# Minibinder design review: an SIS domain-containing protein

The target is an SIS domain-containing protein from Bacteria candidate phyla.

Target sequence: MTGHTKNYFKTLKQSLSNLNLEQIEKFKKTLIETMSSGQTIFICGNGGSAATASHMTCDLGKTILGKKPRTKKNRARVISLNDNIPFMTAWGNDEGYKHIFSEQLRNLGVRGDLLVVITGSGNSDNILQAIKTAKSMGISVFGLLGFQGGIAREKISDYILVESDNYGIVEDVHGIINHLVTDYFKTLRVG

Starting binder: RDDRDDDDDEFDWLYRRFRRRFRSPDSRYRLRRLLAYLRSRSSGGGRLTDDEYIEAVYDFAFGNN

The two are predicted to dock like this:
Amino acid sequence: MTGHTKNYFKTLKQSLSNLNLEQIEKFKKTLIETMSSGQTIFICGNGGSAATASHMTCDLGKTILGKKPRTKKNRARVISLNDNIPFMTAWGNDEGYKHIFSEQLRNLGVRGDLLVVITGSGNSDNILQAIKTAKSMGISVFGLLGFQGGIAREKISDYILVESDNYGIVEDVHGIINHLVTDYFKTLRVG
Amino acid sequence: RDDRDDDDDEFDWLYRRFRRRFRSPDSRYRLRRLLAYLRSRSSGGGRLTDDEYIEAVYDFAFGNN
């Protein structure tokens, strides 16, 4: 290989070409079904995936509107579990970091809602606890996973797996998927 | 547990999910028309693509067309 820059882009291209497009279409369908039923999409992740969760929340909540009429009926109900810092830190500081997402679901979620988990490793305790809690509440789970998917892959039926052992590549591709679905939804009805 | 049942046709589940939000007689009529459309596209000699499904569901919930 003739340098780190070329190798990084080569790896990124290969990761994109290896994506399972049926998993991406399932994600689009899961999102549209949740939004159309008037139910809530919860999104969470750690580190860079927390940033992705907040970004996706903004895109689904606002960006997909584009120039469409602004009515109550065409609004996605979307909440990042990373964005209420006092809520998150109260659980983390007082009761343990594994509770920071799952306990918010207990206050906010109802049967038929959707939890999107964004995790490169698939093994973080707070993500696994959120998955467990969502299932017990009748909340569907969709994963944006990396590496080989970890324990999360074993616990959920619906996910997109980015097969790379580079966190940067995994997070880049998760961001691309966010913008891919945002771009698609933005153009619906007028496209 | 998700909302799906293995014995449903692929659109019975969708009806049950949407019926909770769309409760008026007019809304239920529109929902039944959506399901009829989706079923006809799946069985009447054509194939229902993912894009067609997503567009129909979106238009039902958010559109005027």

All structures and outcomes here were computed rather than measured, and may not reflect real binding.

## 1. Leu14Trp and Phe62Gln

Applied to the starting binder, Leu14Trp and Phe62Gln were predicted to be detrimental to binding. In the binder, Leu14 of helix 1 had no lasting target contact, while Phe62 of helix 3 lay against the target's Met35, Ser36, Lys73 and Asn74. The mutant could not be placed reliably, so neither swap could be singled out.

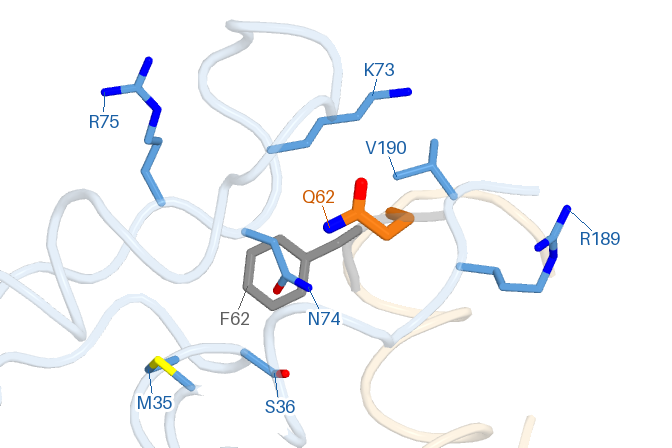
Phe62Gln near the target's Met35, Ser36, Lys73 and Asn74, with the old side chain gray, the new one orange and target residues blue. Only one of the repeated predictions is pictured each time, with dashes for its possible hydrogen bonds; the description keeps to bonds found in a majority of the models.

## 2. Asp50Ser, Glu55Arg and Phe62Asp

With Asp50Ser, Glu55Arg and Phe62Asp, all in helix 3, the binder was predicted to be tighter. Asp50 had formed a salt bridge with the target's Lys29 but sat near its like-charged Glu25. Serine gave up the bridge and hydrogen-bonded to Glu25, plausibly relieving repulsion. Glu55 had only grazed the target, whereas arginine reached its Leu188 and Gly191 and bonded to the Leu188 backbone.

Asp62 kept little of the phenylalanine's contact, but the binder's Tyr58 gained a backbone hydrogen bond to the target's Asn74. The three swaps shared the credit and became the running best.

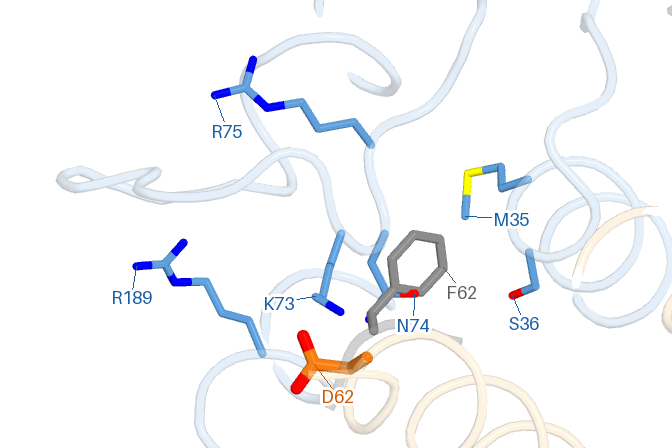
Phe62Asp near the target's Met35, Ser36, Lys73 and Asn74.

## 3. Phe22Tyr

Predicted binding went up with Phe22Tyr. In the loop after the binder's first helix, phenylalanine had only brushed the target's Ser36. Tyrosine hydrogen-bonded to that residue's backbone, presumably through its added hydroxyl, while the binder's Arg21 lost its own bond there. The swap was kept.

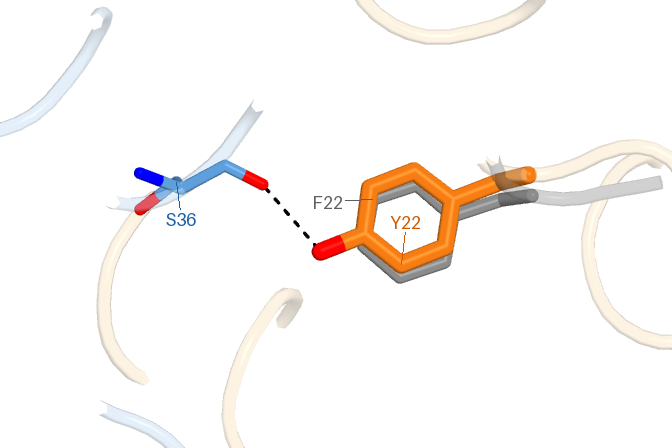
Phe22Tyr beside the target's Ser36.

## 4. Arg17Tyr and Ser50His

Together, Arg17Tyr and Ser50His were predicted to harm binding. Arg17, in helix 1, had hydrogen-bonded to the target's Ser37 and Gly112 backbone. Tyrosine rested against the target's Gln39 and Gly112 without either bond, while histidine touched its Glu25 as serine had. Losing arginine's long, multi-donor side chain seemed the likelier cause, though it was not isolated. Both swaps were dropped.

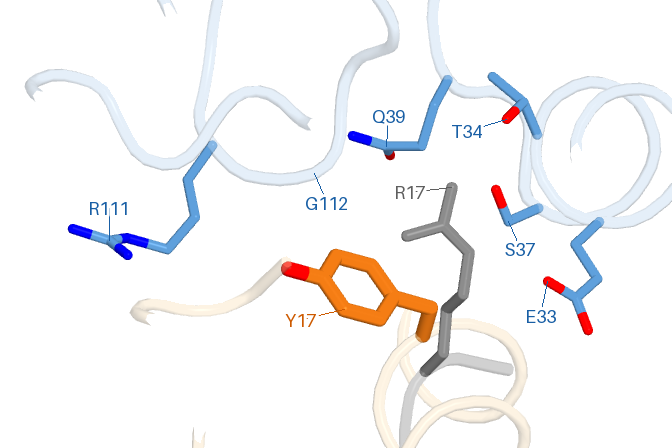
Arg17Tyr near the target's Ser37, Gln39 and Gly112.

## 5. Asp2Pro and Glu10His

The mutant carrying Asp2Pro and Glu10His was modelled as tighter than the running best. Position 2 stayed clear of the target. Further along helix 1, Glu10 had sat near the target's Glu33, acid against acid, and histidine replaced that pairing with a hydrogen bond. This probably helped, although proline may have contributed. The backbone of the binder's Asp62 also gained a bond to the target's Lys73. Both swaps were carried forward.

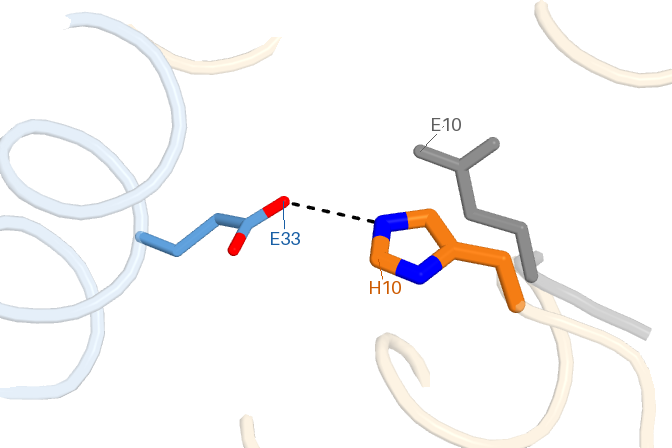
Glu10His beside the target's Glu33.

## 6. Arg33Ala

Predicted binding stayed about level with Arg33Ala. Neither side chain at this position in the binder's second helix engaged the target, consistent with the lack of effect. The running best was retained.

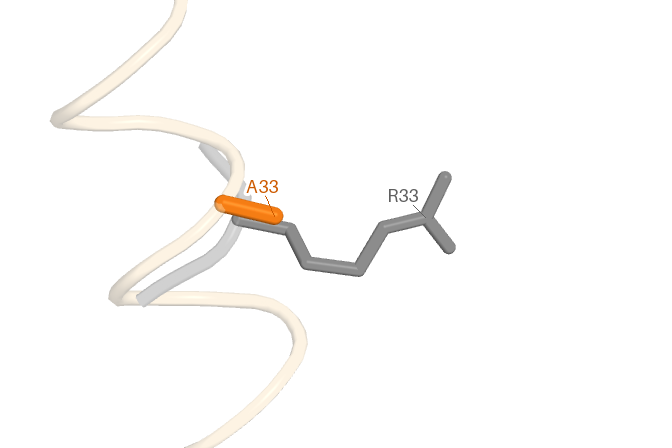
Arg33Ala, with no target residue close enough to draw.

## 7. Asp62Gln

Asp62Gln was predicted to be roughly neutral for binding. Aspartate had hydrogen-bonded to the target's Asn74 and, through its backbone, to Lys73. Glutamine only skimmed both, and the binder's Tyr58 lost its backbone bond to Asn74. These bonds apparently mattered little, and the tolerance of glutamine cast some suspicion on Leu14Trp in mutant 1, albeit in a different background. Aspartate stayed.

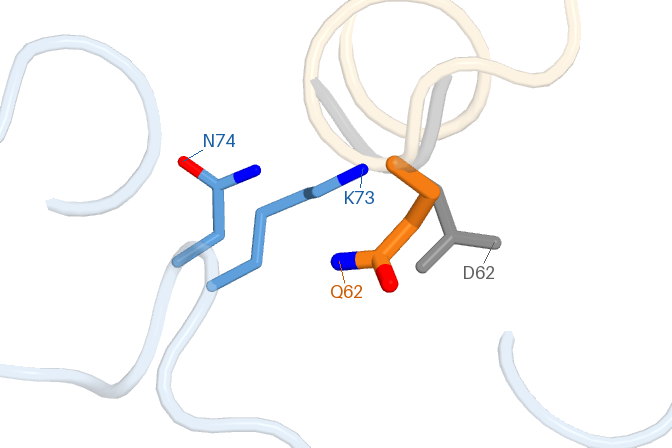
Asp62Gln beside the target's Lys73 and Asn74.

## 8. Phe18Val and Asp51Val

With Phe18Val and Asp51Val, the binder was expected to be far looser than the running best. Phe18, in helix 1, had covered the target's Ser36 and Ser37. Asp51, in helix 3, had hydrogen-bonded to the target's Tyr184 despite lying near its Glu25. No dependable bound arrangement emerged. Valine is short, cannot make that side-chain bond and suits helices poorly, so either swap could have hurt. Neither was kept.

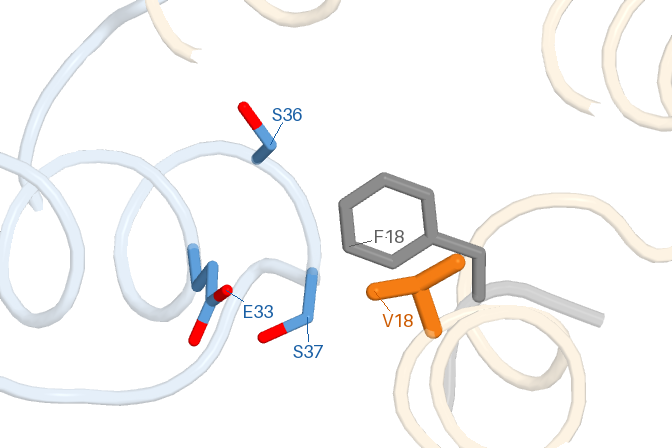
Phe18Val near the target's Glu33, Ser36 and Ser37.

## 9. Tyr58His

Predicted binding fell sharply with Tyr58His. From helix 3, tyrosine had spanned the target's Ile32, Asn74, Leu188 and Arg189, with a backbone bond to Asn74. The mutant's position on the target was uncertain. The smaller, more polar ring probably could not cover the hydrophobic Ile32 and Leu188 as well. Tyrosine was retained.

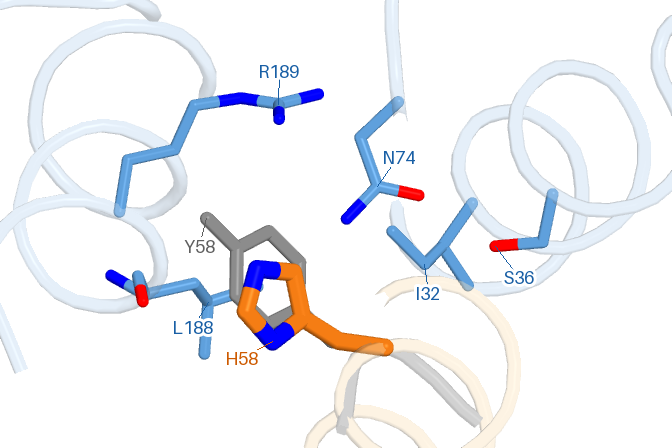
Tyr58His among the target's Ile32, Asn74, Leu188 and Arg189.

## 10. Asp5Ala and Phe18Leu

Asp5Ala and Phe18Leu, both in helix 1, were predicted to benefit binding. Position 5 remained out of contact, and leucine nestled against the target's Ser36 and Ser37 as phenylalanine had. The binder's Arg21 regained backbone bonds to the target's Met35 and Ser36. In helix 3, Asp62 settled against the target's Lys73, while Arg55 lost touch with its Gly191.

Leucine may have let the helix seat better, and alanine may have steadied it, but their effects were not separated. This became the running best.

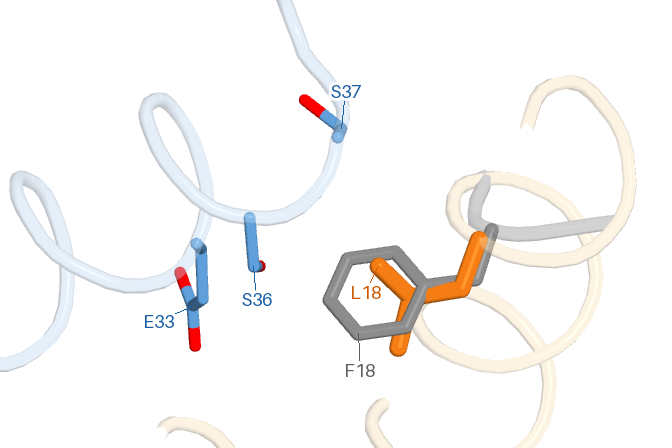
Phe18Leu near the target's Glu33, Ser36 and Ser37.

## 11. Asp7Tyr and Asn64Ala

The mutant with Asp7Tyr and Asn64Ala was modelled as looser than the running best. Neither position, in helix 1 and the binder's tail respectively, held a target contact before or after. The contacts did not explain the decline, and both swaps were discarded.

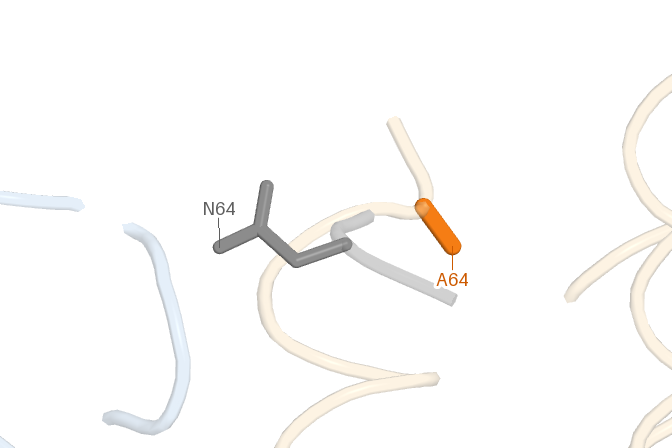
Asn64Ala, with the old binder laid onto the new pose and no target residue close enough to draw.

## 12. Trp13Asn

Predicted binding dropped steeply with Trp13Asn. Tryptophan had leaned on the target's Glu33 from helix 1, whereas asparagine made no lasting contact and the binder shifted. Its His10 lost the bond to the target's Glu33, and its Arg17 lost bonds to Ser37 and the Glu33 backbone.

New contacts did not compensate, among them a salt bridge from the binder's Arg17 to the target's Glu33 and a bond from Arg21 to the target's Thr34. The large indole ring probably held helix 1 in register, and it was retained.

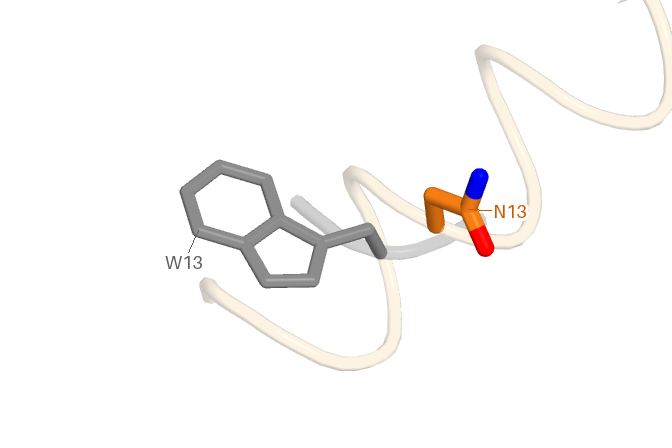
Trp13Asn, with the old binder laid onto the new pose and no target residue close enough to draw.

## 13. Arg41Lys, Ser43Ala and Gly45Asn

Arg41Lys, Ser43Ala and Gly45Asn were predicted to leave binding about the same. These positions, in helix 2 and the following loop, did not engage the target in either design. The running best stood.

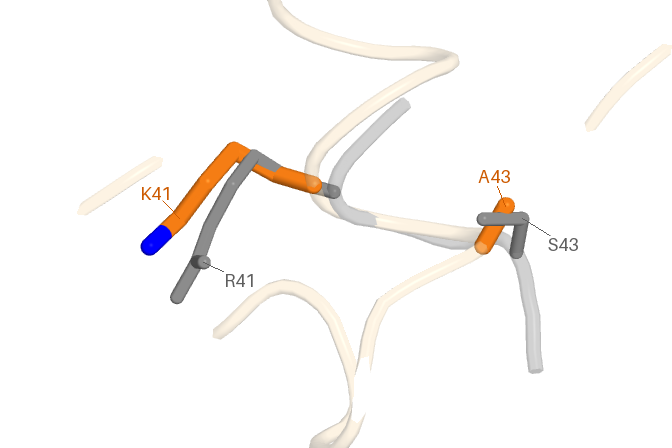
Arg41Lys and Ser43Ala, with no target residue close enough to draw.

## 14. Arg30Leu and Leu48Val

With Arg30Leu and Leu48Val, the binder was expected to be much looser. Neither position, in helix 2 and the loop before helix 3, contacted the target before or after. Yet the binder's Tyr58 lost its backbone bond to the target's Asn74, and Asp62 left the target's Lys73, which the binder's Asn65 now touched. These small changes hardly explained so large a fall, which may have reflected disturbed packing within the binder. Both swaps were dropped.

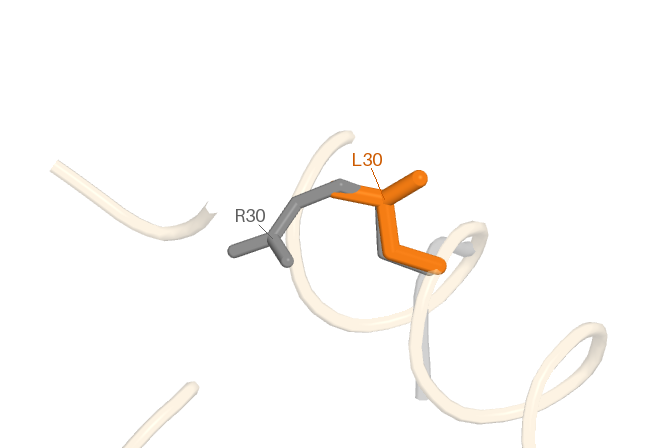
Arg30Leu, with no target residue close enough to draw.

## 15. Ser43Ala

Predicted binding held about steady with Ser43Ala alone. This loop position stayed off the interface, as in mutant 13, and the swap was not adopted.

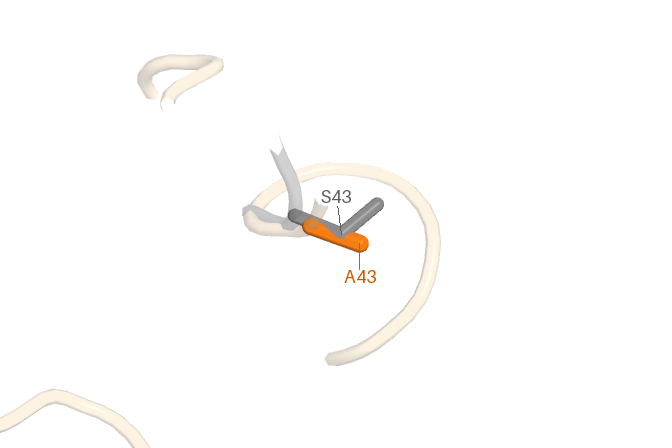
Ser43Ala, with no target residue close enough to draw.

## The best design

Mutant 10 was the overall best, with a confidently modelled interface and far better predicted binding than the start. It carried Asp2Pro, Asp5Ala, Glu10His, Phe18Leu, Phe22Tyr, Asp50Ser, Glu55Arg and Phe62Asp.

Final binder: RPDRADDDDHFDWLYRRLRRRYRSPDSRYRLRRLLAYLRSRSSGGGRLTSDEYIRAVYDFADGNN

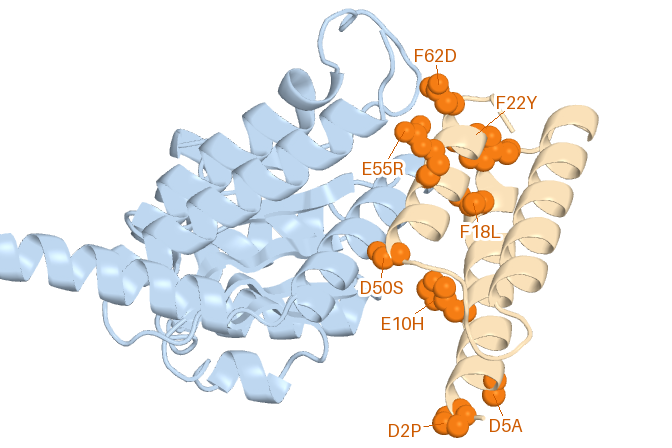
The final complex, with the target pale blue, the binder pale orange and side chains that differ from the start as orange spheres.

## What this target wants

The predictions favored two large aromatic anchors on the binder: Trp13 against the target's Glu33, and Tyr58 over its Ile32 and Leu188. Smaller polar replacements were very costly at both. The binder's Tyr53, Ile54, Val57 and Ala61 lined the target helix from Lys28 to Ser36, but were never varied.

Around the target's Ser36 and Ser37, the favored binder had leucine at 18 and hydrogen-bond donors in Arg17, Arg21 and Tyr22, with Arg55 reaching the target's Leu188 backbone elsewhere. Facing the target's Glu33 and Glu25, the predictions leaned toward neutral polar residues, His10 and Ser50, over acids, although both arrived with other swaps. Binder position 62 accepted aspartate or glutamine.

Beyond shrinking the anchors, the predictions argued against the paired valines at 18 and 51, and against assuming that noncontacting positions were free to change. Binder positions 33, 41, 43 and 45 tolerated their swaps, but the pairs at 7 and 64 and, especially, 30 and 48 did not.